Client: The target is a DUF7793 domain-containing protein: MEKELMITPIAKLWQLGPKLLRVEYLPVVTEIEKIDAHFALLTEHFGKELYMLVDIRQVRSANAKARRHIAKNNDVTAAAAIIVNNGPSAIIGNFFLRFDGPPFPAKLFTQEEKALNWLNKQN

The starting minibinder is: SEKEKRDLKRVIKLGVADMEKYAKEAKDPKKAEKKIEGMKEVVEEFLKHAGLEEDKTYQKLMKRLNKVIEKLKQ

Here is the predicted structure of the unmutated complex.
Amino acid sequence: MEKELMITPIAKLWQLGPKLLRVEYLPVVTEIEKIDAHFALLTEHFGKELYMLVDIRQVRSANAKARRHIAKNNDVTAAAAIIVNNGPSAIIGNFFLRFDGPPFPAKLFTQEEKALNWLNKQN
Amino acid sequence: SEKEKRDLKRVIKLGVADMEKYAKEAKDPKKAEKKIEGMKEVVEEFLKHAGLEEDKTYQKLMKRLNKVIEKLKQ
């Protein structure tokens, strides 16, 4: 993986294609203002209808308010493949999909290659 | 690792509390019950694979979750 293109208040970003981003969330995702700043940066630099390869394996804390904010106030995402491990991130990811109700196609994976393959089929 | 175990306990404890709050505020108890039962199955399967299903802390947390589900059925 190349060096990250940029770091937002909540994530490290790589650009894998014109509308394809890799997003690695930082360990703590709880502050609404930081989430808003993150999505403003995405809109500014990449526009909308983005396909997101989202790595949450480093996330240790993401409260319900923050997760719902990401799901409901995210108008840049066309689809998200979410990478988890067999730890806290798997539980957090399942809460996100089951309770927070993102309005875009989203699915959990334990393998990055499978996540990317699924994501490419969504485009 | 002990760090991963502590993080997992924190996440599941917070998750159960979140589900209790969600159930209390739910406008549609049947829909809430289905969502909470689905998440309970995810947690149970995870605990089984991790060898933690007999851990007393997790047993207490799962009992709290069962109470939430039963209350939603009323």

Consultant: Every structure and effect on binding here is a computed prediction, presumably a reasonable guess, but not a measurement.

Client: The first design is L14K, on binder helix 1, where Leu14 makes no lasting contact with the target. How does predicted affinity change?

Consultant: It rises, so this becomes the reference, the best design so far and the base for further swaps. Lys14 makes no lasting contact either, so contacts don't explain the gain.

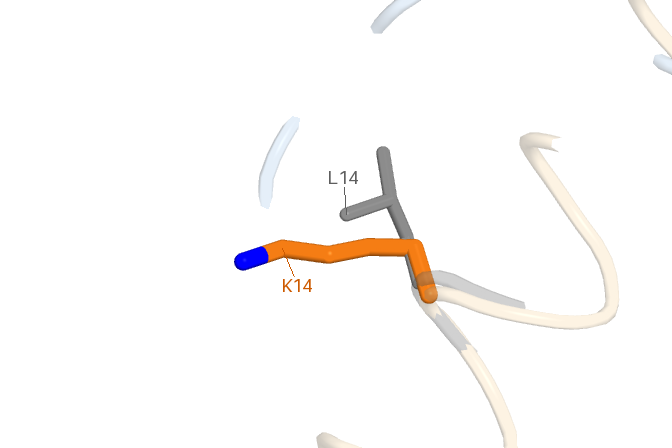
L14K, with the old side chain gray and the new one orange; target residues, blue in close-ups, are too distant to appear here. In every panel, a dashed line is a polar contact in that particular model; a bond that most other predictions lack is treated as absent in the text.

Client: On binder helix 2, Lys35 rests against the target's Phe99. Would K35L bind better or worse than the reference?

Consultant: Far worse, by prediction, with no reliable placement on the target. Branched leucine may be a poor substitute for lysine's flexible stem and charged tip.

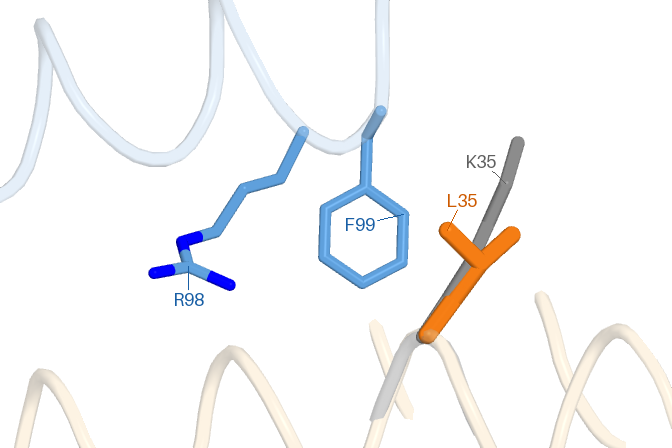
K35L overlaid on the reference, with target Arg98 and Phe99.

Client: Binder Val43, on helix 2, grazes target Ile91. My colleague thinks V43W weakens binding. Does it?

Consultant: Yes, predicted binding drops sharply, and no dependable binding arrangement emerges. Tryptophan is probably too bulky for the space beside Ile91.

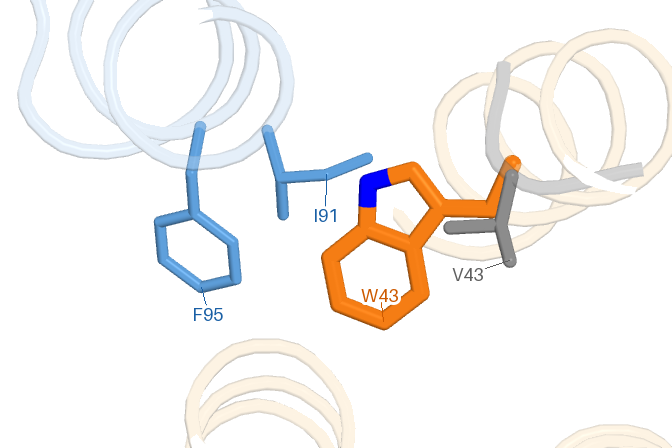
V43W, with target Ile91 and Phe95.

Client: What happens to binding if that same valine by Ile91 gets the swap V43I?

Consultant: It is predicted to improve, and V43I joins L14K in the reference. Ile43 still only grazes Ile91, so the contacts offer no clear cause. One extra carbon may fill space without crowding, and isoleucine generally suits helices better than valine.

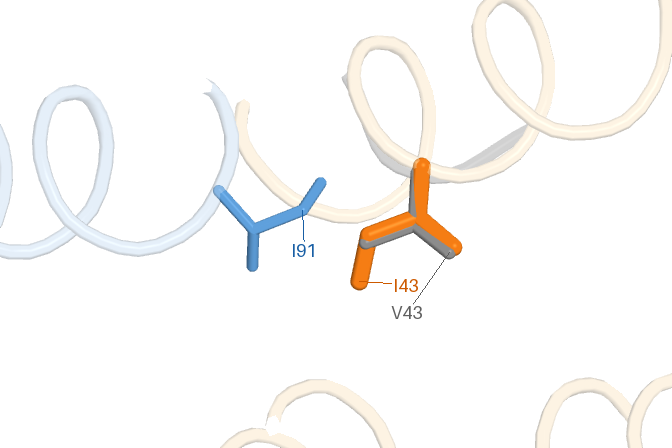
V43I, with target Ile91.

Client: Back at binder Lys35, against target Phe99, would you rate K35Y positive, negative or null for affinity?

Consultant: Strongly negative in the prediction, which finds no convincing complex. An aromatic ring might seem a natural partner for Phe99, but lysine's flexibility or charge apparently matters more.

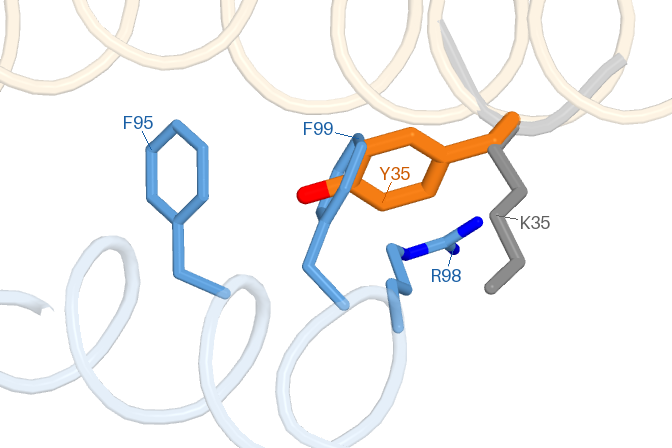
K35Y overlaid on the reference, with target Phe95, Arg98 and Phe99.

Client: Phe46, on binder helix 2, lies against target Asn86, Gly87, Ala90 and Ile91. Tell me whether F46Q leaves binding better or worse.

Consultant: Better, as modelled, and the swap is carried forward. Gln46 still nestles against Asn86, Ala90 and Ile91, and hydrogen-bonds to Asn86 and the Gly87 backbone. Binder His49 now meets Asn86 and hydrogen-bonds to it, while binder Leu8 trades target Pro88 for Gly87. An amide probably suits this junction of loop and helix because it satisfies polar groups that a phenyl ring merely covers.

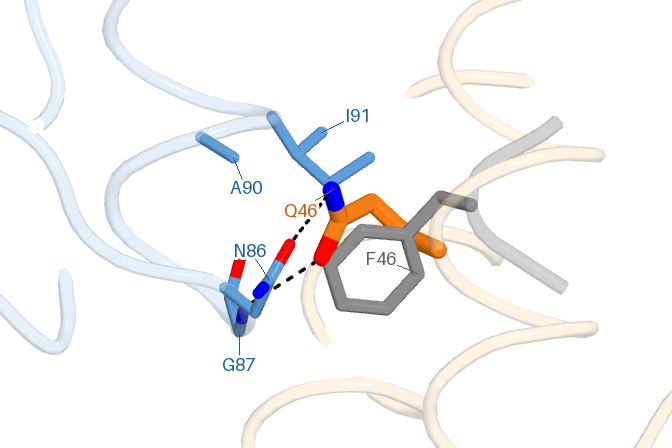
F46Q, with target Asn86, Gly87, Ala90 and Ile91.

Client: Glu4, early in binder helix 1, just brushes target Pro88. Describe the effect of E4S.

Consultant: Predicted affinity holds steady, so the reference keeps Glu4. Serine brushes Pro88 just as lightly, suggesting that neither glutamate's length nor its negative charge is required.

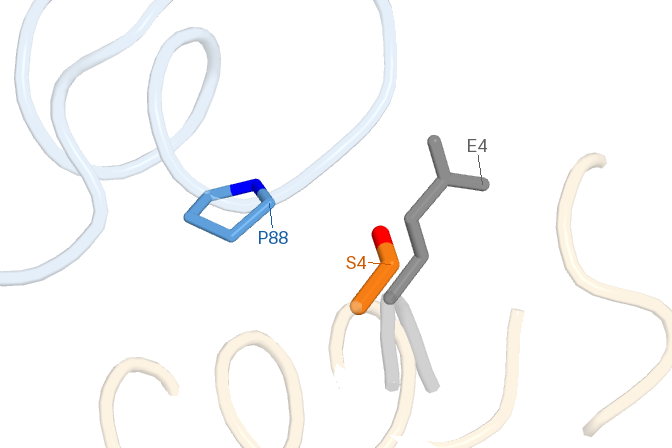
E4S, with target Pro88.

Client: Asp7, on binder helix 1, sits against target Arg60 and forms a salt bridge with it. Would D7F bind better or worse?

Consultant: Worse than the reference, the prediction says. Phe7 contacts target Val59, Arg60 and Pro88, and binder Leu8 regains Pro88, but the salt bridge is gone. The added packing apparently cannot repay the loss of a charge partner for arginine.

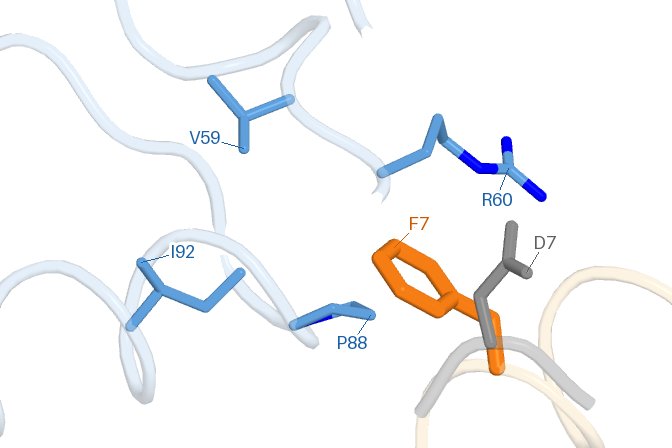
D7F, with target Val59, Arg60, Pro88 and Ile92.

Client: His49, on binder helix 2, touches and hydrogen-bonds to target Asn86. Is my colleague justified in expecting poorer binding from H49L?

Consultant: Yes, computed binding is much poorer. The binder shifts, leaving Leu49 in faint contact with target Ala64 and Arg68, and binder Gln46 also loses its hydrogen bond to Asn86. Leucine's side chain cannot hydrogen-bond, so the swap likely undoes a polar network that positions the helix.

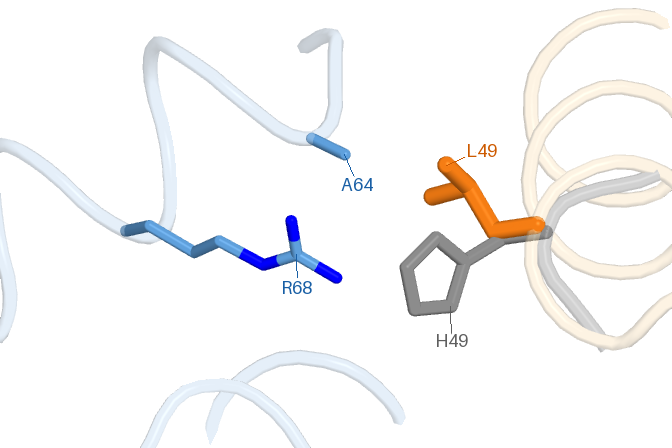
H49L with the binders superimposed, beside target Ala64 and Arg68.

Client: Ile12, on binder helix 1, leans on target Ile91. What happens with I12L?

Consultant: Binding is expected to stay level, and Ile12 remains. Leucine reaches Ile91 too, so this nonpolar contact seems to accept either shape.

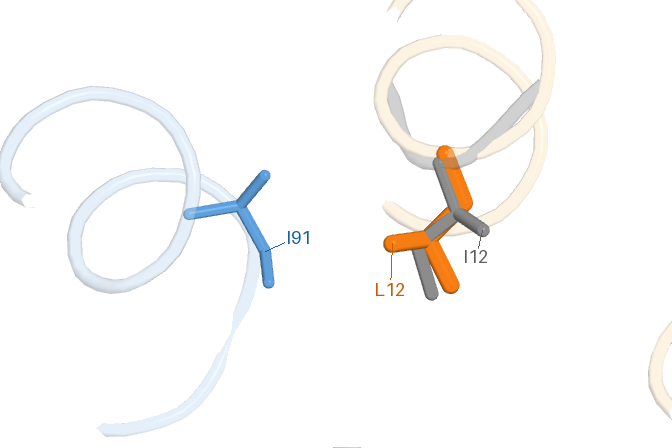
I12L, with target Ile91.

Client: Tyr22, further along binder helix 1, contacts target Phe99. Rate Y22R for affinity.

Consultant: Null, by prediction, so it isn't kept. Arg22 stays against Phe99, hydrogen-bonds to its backbone and forms a salt bridge with target Asp100. Binder Asp18 gains a salt bridge to target Arg67 and contact with Phe95, and binder Met39 reaches target Arg98. However, Arg22 also lies near target Arg68, and that repulsion may offset the gains.

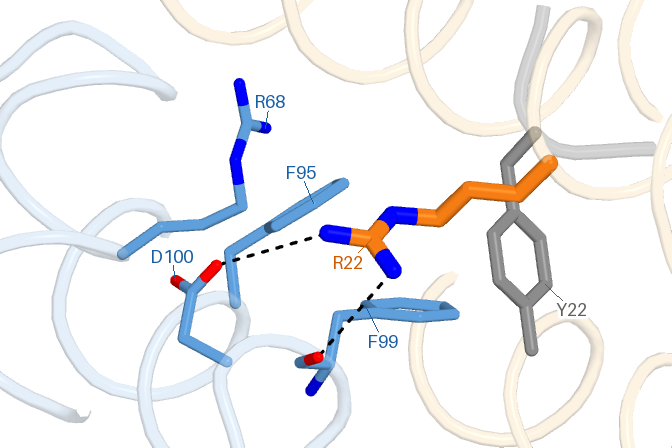
Y22R, with target Arg68, Phe95, Phe99 and Asp100.

Client: Val42, on binder helix 2, presses against target Asn94. Does V42N leave binding better or worse?

Consultant: Much worse, as computed, even though Asn42 keeps that contact and adds a hydrogen bond to Asn94. Partly burying a polar group means stripping away its water, which may cost more than the new bond returns.

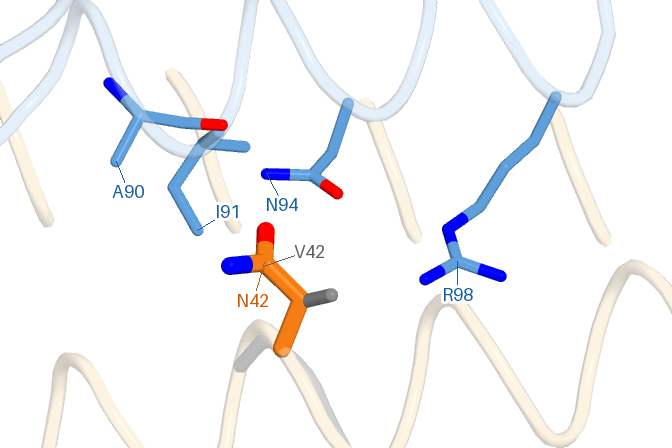
V42N, with target Ala90, Ile91, Asn94 and Arg98.

Client: How does predicted affinity respond to K35H, replacing the binder lysine beside target Phe99?

Consultant: It falls steeply. The binder docks differently, with His35 hydrogen-bonding to the backbone of target Arg57 and Val59 and touching Gln58, Arg60 and Pro88. Like leucine and tyrosine, histidine lacks a long, flexible, reliably charged side chain, which the reference arrangement may depend on.

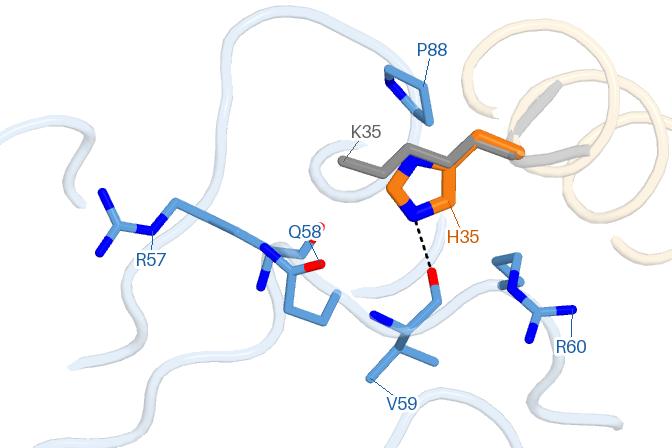
K35H with the binders superimposed, beside target Arg57, Gln58, Val59, Arg60 and Pro88.

Client: Arg10, on binder helix 1, hydrogen-bonds to the backbone of target Arg60. Would R10I bind better or worse than the reference?

Consultant: Neither; predicted binding is about the same, and Arg10 stays. Ile10 has no consistent target contact. Perhaps the hydrogen bond is worth little, or removing a positive charge near Arg60 compensates for it.

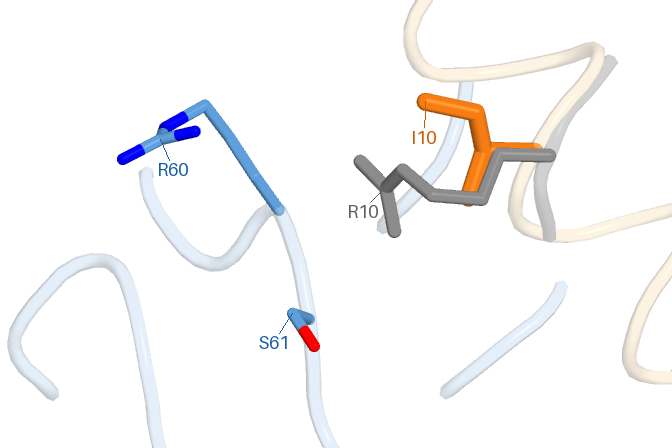
R10I, with target Arg60 and Ser61.

Client: My colleague suspects that V42S, at the binder valine against target Asn94, binds more poorly. What is your opinion?

Consultant: The prediction agrees, by a wide margin. Ser42 touches and hydrogen-bonds to Asn94, and binder Met39 gains target Arg98, but binder Ile12 loses target Ile91. Serine and asparagine differ in size yet fare alike, which points to valine's nonpolar surface as the useful feature.

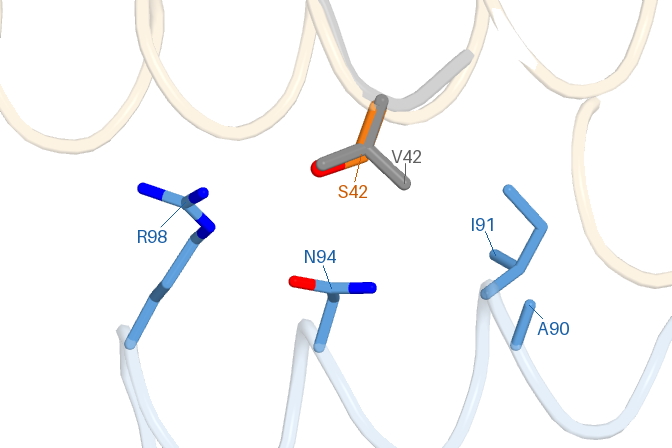
V42S, with target Ala90, Ile91, Asn94 and Arg98.

Client: Met39, on binder helix 2, is tucked among target Ile91, Asn94, Phe95 and Phe99. What happens with M39R?

Consultant: Modelled binding deteriorates severely, and the binder finds no well-defined position. The likely problem is placing a charge against a largely hydrophobic patch.

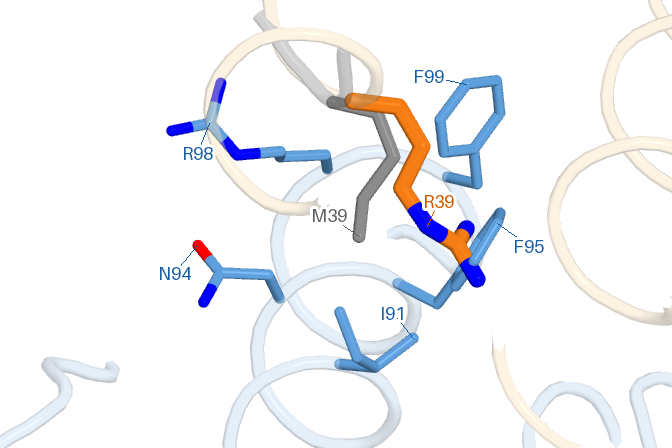
M39R overlaid on the reference, with target Ile91, Asn94, Phe95, Arg98 and Phe99.

Client: Binder Glu4 makes only glancing contact with target Pro88. Is E4K positive, negative or null?

Consultant: Heavily negative for predicted affinity. The binder adopts another orientation, with Lys4 skimming target Phe99. Since serine is tolerated, the added positive charge is the likelier cause, perhaps because binder Lys3 and Arg10 already sit near target Arg60.

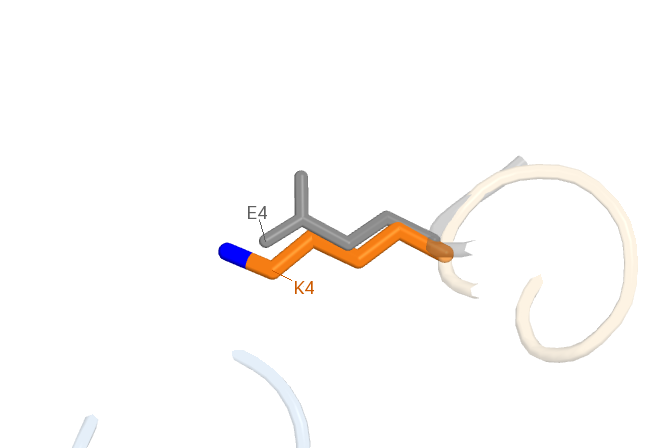
E4K with the binders superimposed and no target residue near enough to draw.

Client: Tell me whether Y22F, at the binder tyrosine against target Phe99, leaves binding better or worse.

Consultant: Neither; computed binding looks about equal, so Tyr22 is retained. Phe22 keeps the Phe99 contact, suggesting that the hydroxyl contributes little.

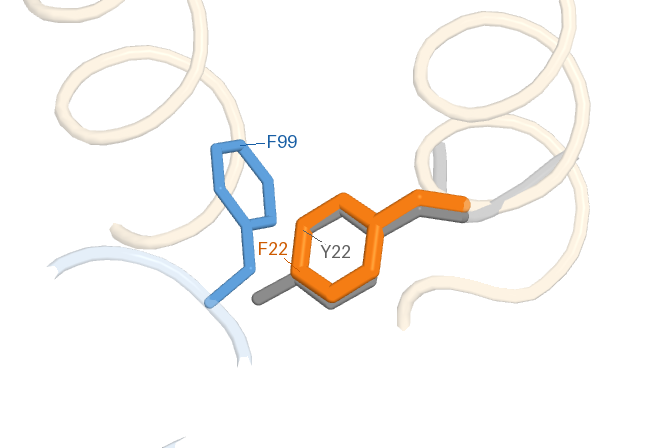
Y22F, with target Phe99.

Client: Describe the effect of M39H, at the binder methionine contacting target Ile91, Asn94, Phe95 and Phe99.

Consultant: Predicted affinity falls a long way. The binder shifts, and His39 lies against target Arg60, Pro88, Ile91 and Ile92, hydrogen-bonding to the Pro88 backbone. Binder Lys3 moves away from Arg60's like charge, but binder Ile12 loses Ile91 and binder His49 loses its bond to target Asn86. A rigid, polar ring probably cannot mold itself to the hydrophobic patch as methionine does.

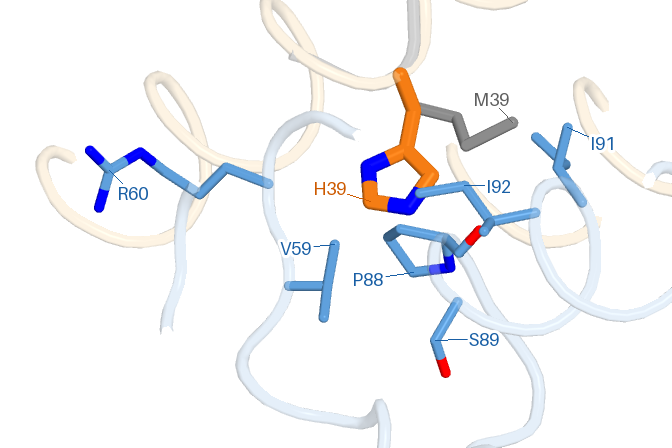
M39H with the binders superimposed, beside target residues including Arg60, Pro88, Ile91 and Ile92.

Client: Which design ranks best overall?

Consultant: The one carrying L14K, V43I and F46Q, which has a confidently modelled interface and is predicted to bind far better than the start: SEKEKRDLKRVIKKGVADMEKYAKEAKDPKKAEKKIEGMKEVIEEQLKHAGLEEDKTYQKLMKRLNKVIEKLKQ

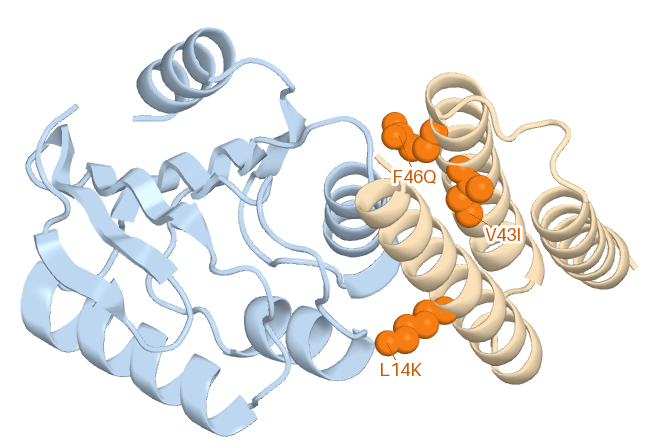
The whole final complex, with the target pale blue, the binder pale orange and side chains that differ from the start as orange spheres.

Client: What does this target want from a binder?

Consultant: The predictions favor nonpolar side chains against the target helix bearing Ile91, Ile92, Asn94, Phe95 and Phe99. On the binder, that means flexible Met39 at the center, valine at 42 and isoleucine at 43, with Val11, Ile12, Met19 and Ile36 lining the contact. Beside target Phe99, binder position 35 favors lysine over every replacement tried, whereas 22 accepts tyrosine, phenylalanine or arginine.

At the target's loops, they favor polar partners: binder Gln46 and His49 for target Asn86, and binder Asp7 for target Arg60. Away from the contact, lysine is preferred to leucine at binder position 14.

They disfavor polar or charged replacements at binder positions 39 and 42, great bulk at 43, positive charge at 4, and hydrophobic replacements at 7 and 49. An added hydrogen bond is no guarantee: it accompanies a predicted gain at the target's Asn86 loop, but large losses where it replaces valine's nonpolar contact with Asn94.